The target is frataxin from Hexamita inflata: MNSHVCKCEPFTAIADKCLEEVTKYIDKKLPDAETKESHGVFAFKTDAGEFVLNRQVPEKQMWLSSPVSGPSHFDYVQNRFYEKNKKIGLSELLEKEIDQILKQ

The starting binder is a nanobody, numbered sequentially along its chain: DVQLVESGGGLVQPGGSLRLSCAASESISNIILLAWYRQGPGEQRELVAVITDEGITNYADSVKGRFTISRDNAKNMVYLLMSNLRPEDTAVYYCNRDSRDPWGQGTQVTVSS

Here is the predicted structure of the unmutated complex.
């Protein structure tokens, strides 16, 4: 019986899981939004413009290009993606901006 | 697979400018995101700039305000205009659609007085 499996999760897998969770969130919150998907990239259109989320594997970051708040770079720390200069998590920023767009 | 070939590097003095070019082997019109990366001596490769199919750009903090990424879908070209160059910008510069293999050979930029 093989008792040992590598427990290290490469950043690519963490980033791709993040992209999947954001895709599911957008499908639920904006079911009619036009979306585009590519390897390591997710994009969706809103009334405020296009959001693009891409992984940045060499620096272990997620990059968001937002039509609301502009560019953000999220580091993976303590099991979440966090933008240290804006002091906000990726999920929190997306939820905030999507809620703002929907309340418009 | 699309091939991306970098060119335009060279030796420049601090404060100088260069324009890097990236030629694609196929149409880039439907590529959602194109990017420039760089790898300095003894450094890991880092993302410098991205541009989306709709022209939205995002830049590393270290180059914001000095570098401009652009794309010309009609010519299948991606560009990086570098201004006010500093010695720390010395690196091999790569064009890629995501951090995926294969990487091109890159183009060397050296900023030295």
């Amino acid at each position: 019986m093989n008792s040992h499996v590598c427990k290290c999760e490469p950043f690519t897998a963490i980033a791709d899981k993040c992209l999947e969770e954001v895709t599911k969130y957008i499908d639920k919150k904006l079911p009619d939004a036009e979306t585009k998907e590519s390897h390591g990239v997710f994009a969706f259109k809103t009334d405020a413009g296009e959001f693009v989320l891409n992984r940045q594997v060499p620096e272990k970051q997620m990059w968001l290009s937002s039509p609301v708040s502009g560019p953000s770079h999220f580091d993976y720390v303590q099991n979440r993606f966090y933008e240290k200069n804006k002091k906000i998590g990726l999920s929190e920023l997306l939820e905030k901006e999507i809620d703002q767009i929907l309340k418009q | 697979d699309v091939q991306l070939v970098e060119s335009g590097g060279g030796l420049v003095q601090p404060g100088g400018s260069l324009r890097l070019s990236c030629a694609a082997s196929e149409s880039i019109s439907n590529i959602i995101l194109l990017a420039w990366y760089r790898q300095g001596p003894g450094e890991q490769r880092e993302l410098v700039a991205v541009i989306t199919d709709e022209g939205i750009t995002n830049y590393a903090d270290s180059v914001k305000g000095r570098f401009t990424i652009s794309r010309d879908n009609a010519k299948n070209m991606v560009y990086l205009l570098m201004s006010n160059l500093r010695p720390e910008d010395t690196a091999v510069y790569y064009c890629n659609r995501d951090s995926r293999d294969p990487w091109g050979q890159g183009t060397q930029v050296t900023v030295s007085s």

The site lies mainly on the target's β-strands, where V41, V52 and W63 offer nonpolar surface among polar and charged residues such as K36, K45, E50, R55 and H73. The binder's CDR1 lies against target V41, its CDR2 reaches from K36 to H73, and its CDR3 meets R55 and the loop residue H39. Framework residues help cover target W63. All structures and binding effects here are model predictions, and experiments might show otherwise.

The first variant makes two edits in CDR3, S99D and R100P, and predicted binding is improved. Binder S99 only grazes target V57, whereas D99 packs against it. Proline gives up most of the arginine's contact with target H39. Elsewhere, binder I56 gains packing on target V52 and binder E54 loses it on target E50. A more negative, stiffer loop may suit the neighbourhood of target R55, though neither edit can be credited alone. This variant becomes the current lead.

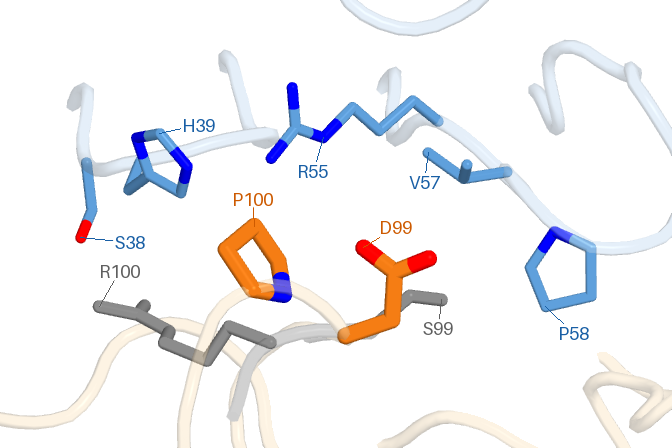
S99D and R100P near target H39, R55 and V57, with old side chains gray, new ones orange and target residues blue. Dashes in these pictures mark polar contacts in a single prediction; the text counts only contacts that most of the models share.

With L33F in CDR1 and T57S in CDR2, the binder is far less likely to bind, by the model, and cannot be placed with confidence. In the current lead, L33 rests on target V41 and N54, while T57 merely brushes target S65. A rigid aromatic ring may fit poorly where the leucine sits. Both edits are dropped.

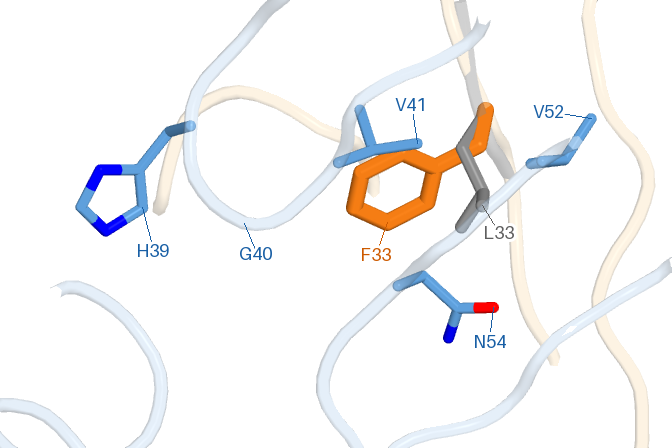
L33F laid onto the earlier pose, beside target V41, V52 and N54.

The CDR2 edits I56P and N58V greatly reduce predicted binding. Binder I56 packs on target E50 and V52, and binder N58 lies on target W63 while hydrogen bonding to H73 and the L64 backbone. Valine cannot make those side-chain bonds, and proline restricts the backbone. The nanobody adopts a different pose, with both new residues against target K36, and the current lead stands.

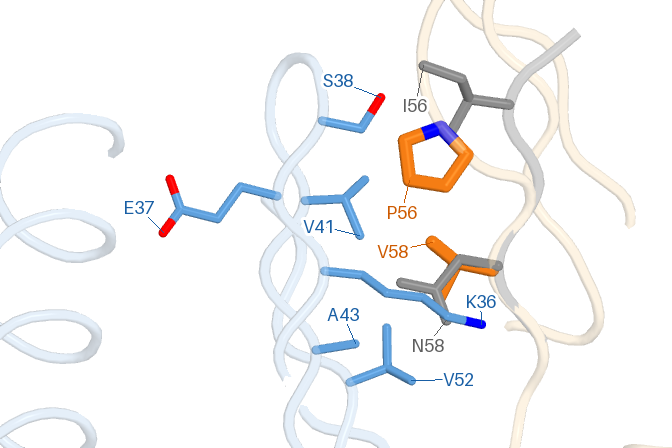
N58V and I56P with the old binder laid onto the new pose, near target K36, V41 and V52.

Pairing L33Q in CDR1 with D99E in CDR3 reduces predicted binding. The polar glutamine keeps little of the leucine's packing on target V41 and N54. Binder I32 also loses target E37 and V41, and binder E54 loses its salt bridge to target K36. These losses apparently outweigh the gains, which include a salt bridge from E99 to target R55 and framework packing on target P58. Neither edit is kept.

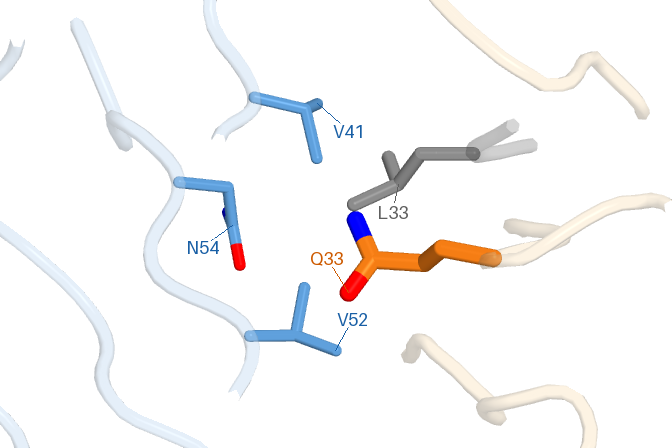
L33Q beside target V41, V52 and N54.

Predicted binding is much reduced by V50A and Y59R in CDR2. Alanine scarcely reaches target W63, which the valine packs against, and binder I56 loses its hold on target E50 and V52. Position 59 still hydrogen bonds to target H73, since it does so through its backbone. Poorer coverage of the tryptophan is a plausible cost, and the pair is discarded.

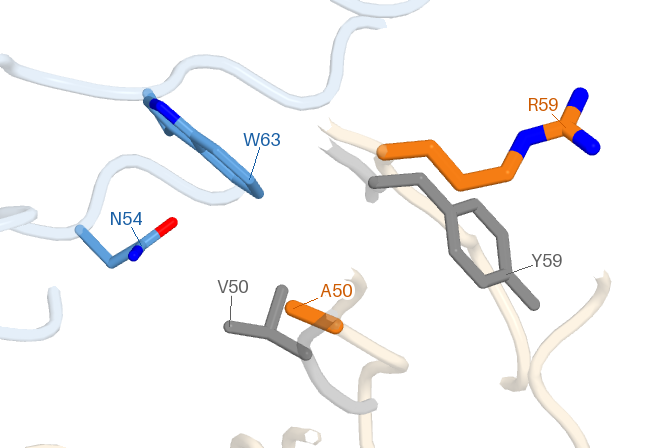
Y59R and V50A, with target N54 and W63.

Also in CDR2, V50R and T52I make binding far less likely, by the model. Binder V50 and T52 sit against target W63 and V52 respectively, and the variant has no reliable pose. A long, charged arginine may be hard to accommodate in place of a compact valine. The current lead is retained.

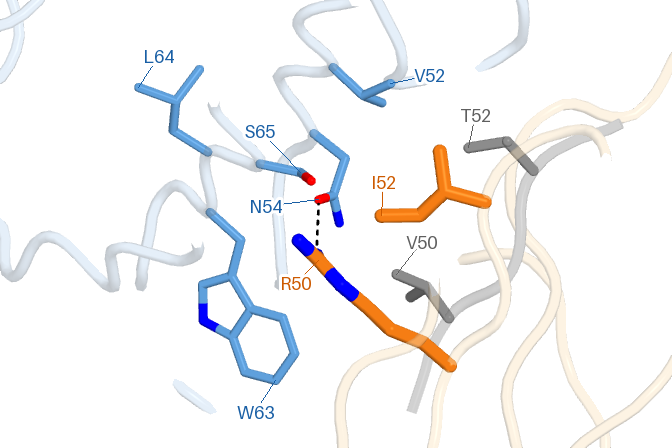
V50R and T52I, with target V52, N54 and W63.

Y59A in CDR2 together with D99L in CDR3 brings a large drop in predicted binding. The backbone bond from position 59 to target H73 survives, and L99 packs on target H39 instead of V57. Binder N58 gains contact with target P71, but binder I32 loses target E37 and V41, and the salt bridge from binder E54 to target K36 breaks. The disturbance thus extends well beyond the edits, which are set aside.

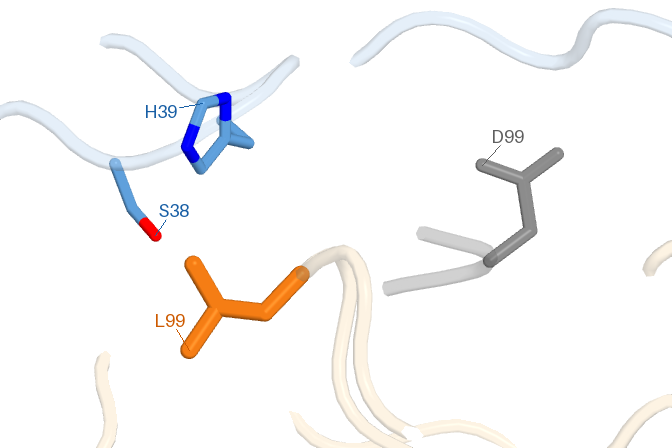
D99L near target S38 and H39, with the old binder laid onto the new pose.

When CDR3 takes D98L and D99V, predicted binding is sharply reduced and no convincing complex emerges. In the current lead, D98 forms a salt bridge with target R55 and both packs on and hydrogen bonds to H39, while D99 touches target V57. Two hydrocarbon side chains probably make poor partners for this polar, positively charged patch. Both aspartates stay.

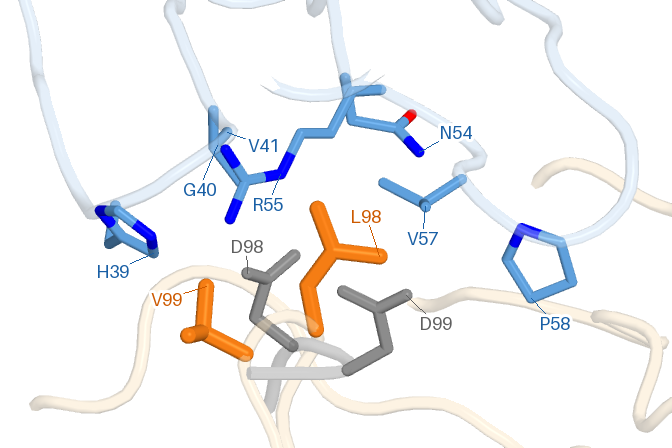
D98L and D99V near target H39, R55 and V57.

The variant with T57L in CDR2 and D99K in CDR3 is much less likely to bind, by the model, and its placement is uncertain. Leucine adds bulk where threonine hardly meets target S65. Lysine reverses the charge of the residue lying on target V57 and may be repelled by nearby R55. The current lead is unchanged.

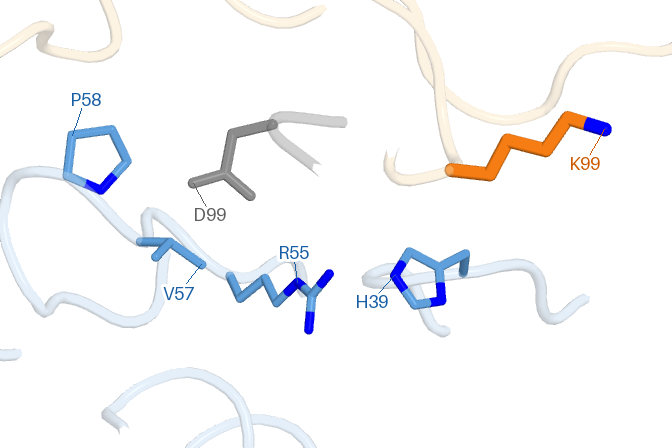
D99K laid onto the earlier pose, near target H39, R55 and V57.

E54Y and I56M, both in CDR2, improve predicted binding. Binder E54 has salt bridges to target K36 and K45, but also sits close to the like charge of target E50. Tyrosine hydrogen bonds to K45 and packs against both K45 and E50, so it may relieve repulsion while keeping a polar link. Methionine lies on target S65 in place of the isoleucine's contacts with E50 and V52. Binder I32 moves from target V41 to V52, and binder N58 gains target P71. The pair is carried forward together as the new current lead.

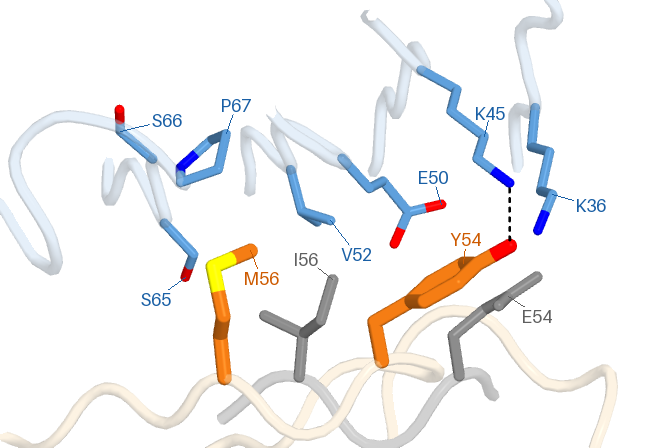
E54Y and I56M among target K36, K45, E50, V52 and S65.

With M56R and N58K in CDR2, predicted binding falls steeply, leaving no dependable pose. The methionine's contact is with target S65, while the asparagine packs on target W63 and P71 and bonds to L64 and H73. Lysine is longer and can only donate side-chain hydrogen bonds, so it is unlikely to reproduce that arrangement. Neither edit is adopted.

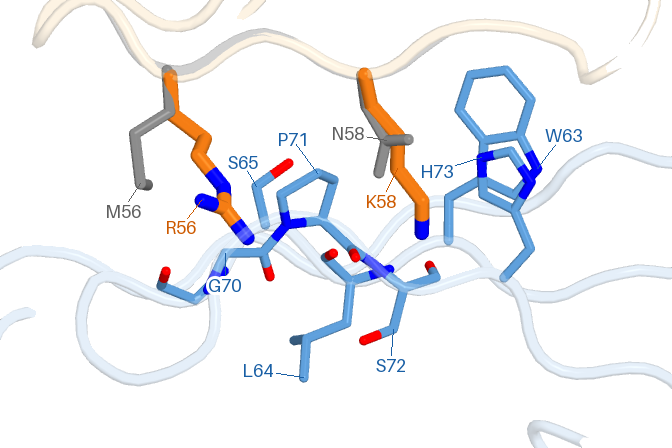
N58K and M56R laid onto the earlier pose, near target W63, L64, S65, P71 and H73.

The CDR2 pair T52Y and N58T also leaves the binder far less likely to bind, and the model cannot settle on a placement. Tyrosine may crowd target V52, where the small threonine fits. At binder position 58, threonine is polar but perhaps too short to bridge target L64 and H73. The current lead holds.

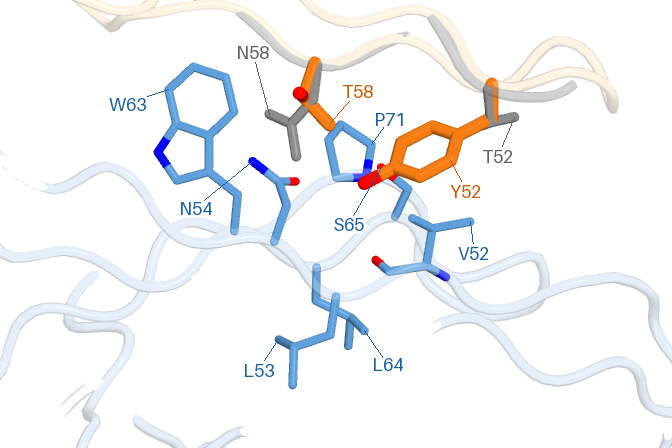
N58T and T52Y laid onto the earlier pose, near target V52, W63 and L64.

Combining N58I in CDR2 with D98G in CDR3 strongly reduces predicted binding. The nanobody docks differently: I58 lies on target E50 and V52, away from the asparagine's partners, and position 98 trades packing on target V41 for a backbone bond to H73. This again suggests that the asparagine's hydrogen bonds help set the pose. The edits are rejected.

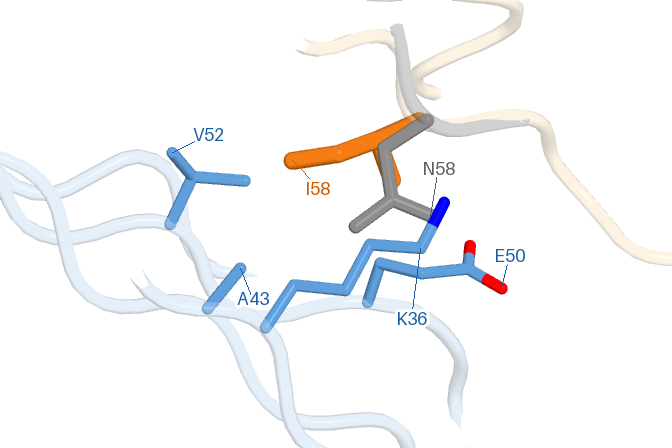
N58I near target K36, E50 and V52, with the old binder laid onto the new pose.

For D53S and N58K in CDR2, predicted binding is far lower, with no trustworthy pose. Serine removes a charge close to target E50, but that same charge forms a salt bridge with target K36. Lysine again replaces the asparagine bonded to target L64 and H73. Either loss could matter, and the current lead remains.

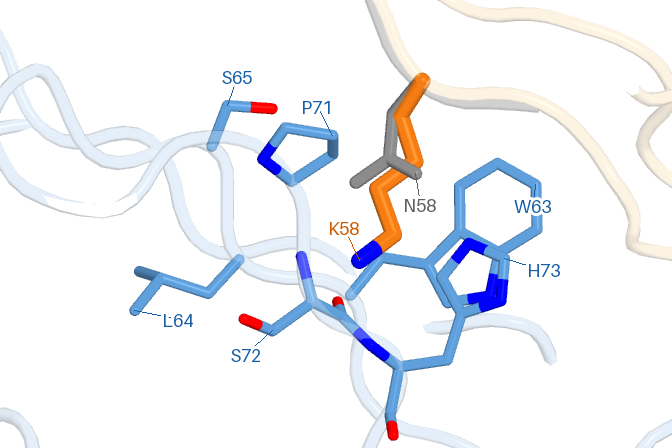
N58K laid onto the earlier pose, beside target W63, L64, P71 and H73.

L33M in CDR1 and Y59F in CDR2 make binding much less likely, by the model. Methionine keeps the leucine's contact with target N54 and adds V41, and phenylalanine preserves the backbone bond to target H73. The contacts do not explain so large a decline, and the variant is not kept.

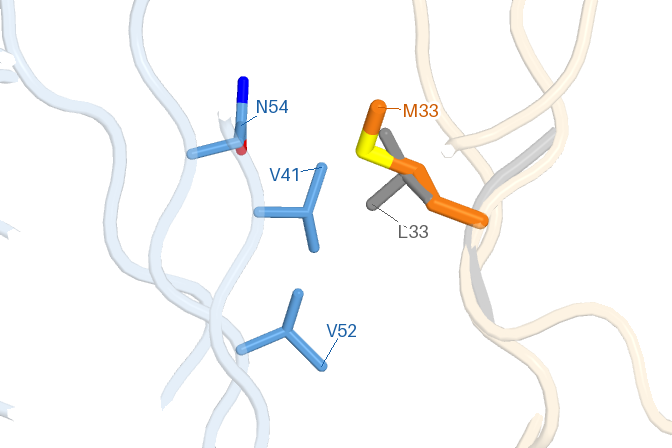
L33M beside target V41, V52 and N54.

Predicted binding is greatly reduced with L33I in CDR1 and D53I in CDR2. I33 touches target V41 as well as N54, but I53 loses the salt bridge to target K36 and hardly reaches it. The pose shifts, separating binder I32 from target V52 and breaking the hydrogen bonds from binder L47 to target Q56 and binder Y54 to target K45. The salt bridge may help hold this edge in place. The current lead is kept.

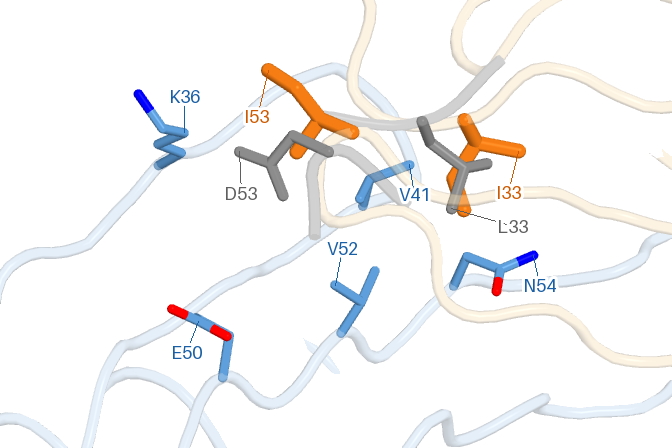
L33I and D53I near target K36, V41, E50 and N54.

The CDR1 edits I32S and L33T cause a large loss of predicted binding and yield no credible pose. Binder I32 covers target K36 and V52, and binder L33 rests on target N54. Smaller, polar side chains probably leave too little packing here, so neither is retained.

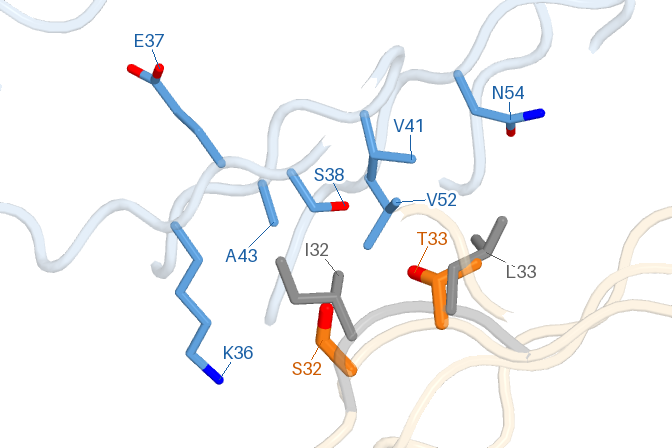
I32S and L33T laid onto the earlier pose, near target K36, V41, V52 and N54.

The best design overall carries E54Y, I56M, S99D and R100P: DVQLVESGGGLVQPGGSLRLSCAASESISNIILLAWYRQGPGEQRELVAVITDYGMTNYADSVKGRFTISRDNAKNMVYLLMSNLRPEDTAVYYCNRDDPDPWGQGTQVTVSS

Its predicted binding is much improved over the start, although the modelled interface is only moderately confident.

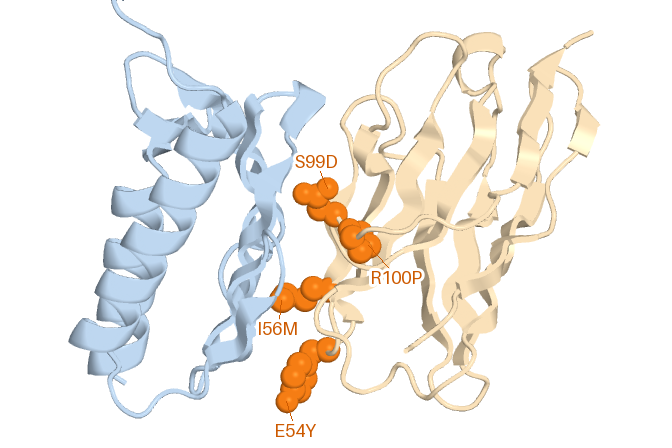
The final complex, target in pale blue and binder in pale orange, with side chains that differ from the start as orange spheres.

Because every variant makes two edits, the preferences of single positions remain inferences. The predictions favor an interface carried largely by CDR2, with asparagine at binder position 58 bonding to target L64 and H73, and compact V50 and T52 against target W63 and V52. At the charged edge, they favor aspartate at binder position 53 facing target K36, and a neutral tyrosine at 54 against target K45 and E50, accompanied by M56 on target S65. In CDR1 they favor the aliphatic I32 and L33. In CDR3 they favor D98, D99 and P100, with the aspartates finally resting on target V41 and H39. Binder Y59 is best retained, even though its bond to target H73 uses the backbone.

The changes to avoid, by the model, are replacing binder N58 or L33, resizing the residues at 50 and 52, removing the charge at 53, and putting hydrophobic or positive side chains in place of the CDR3 aspartates.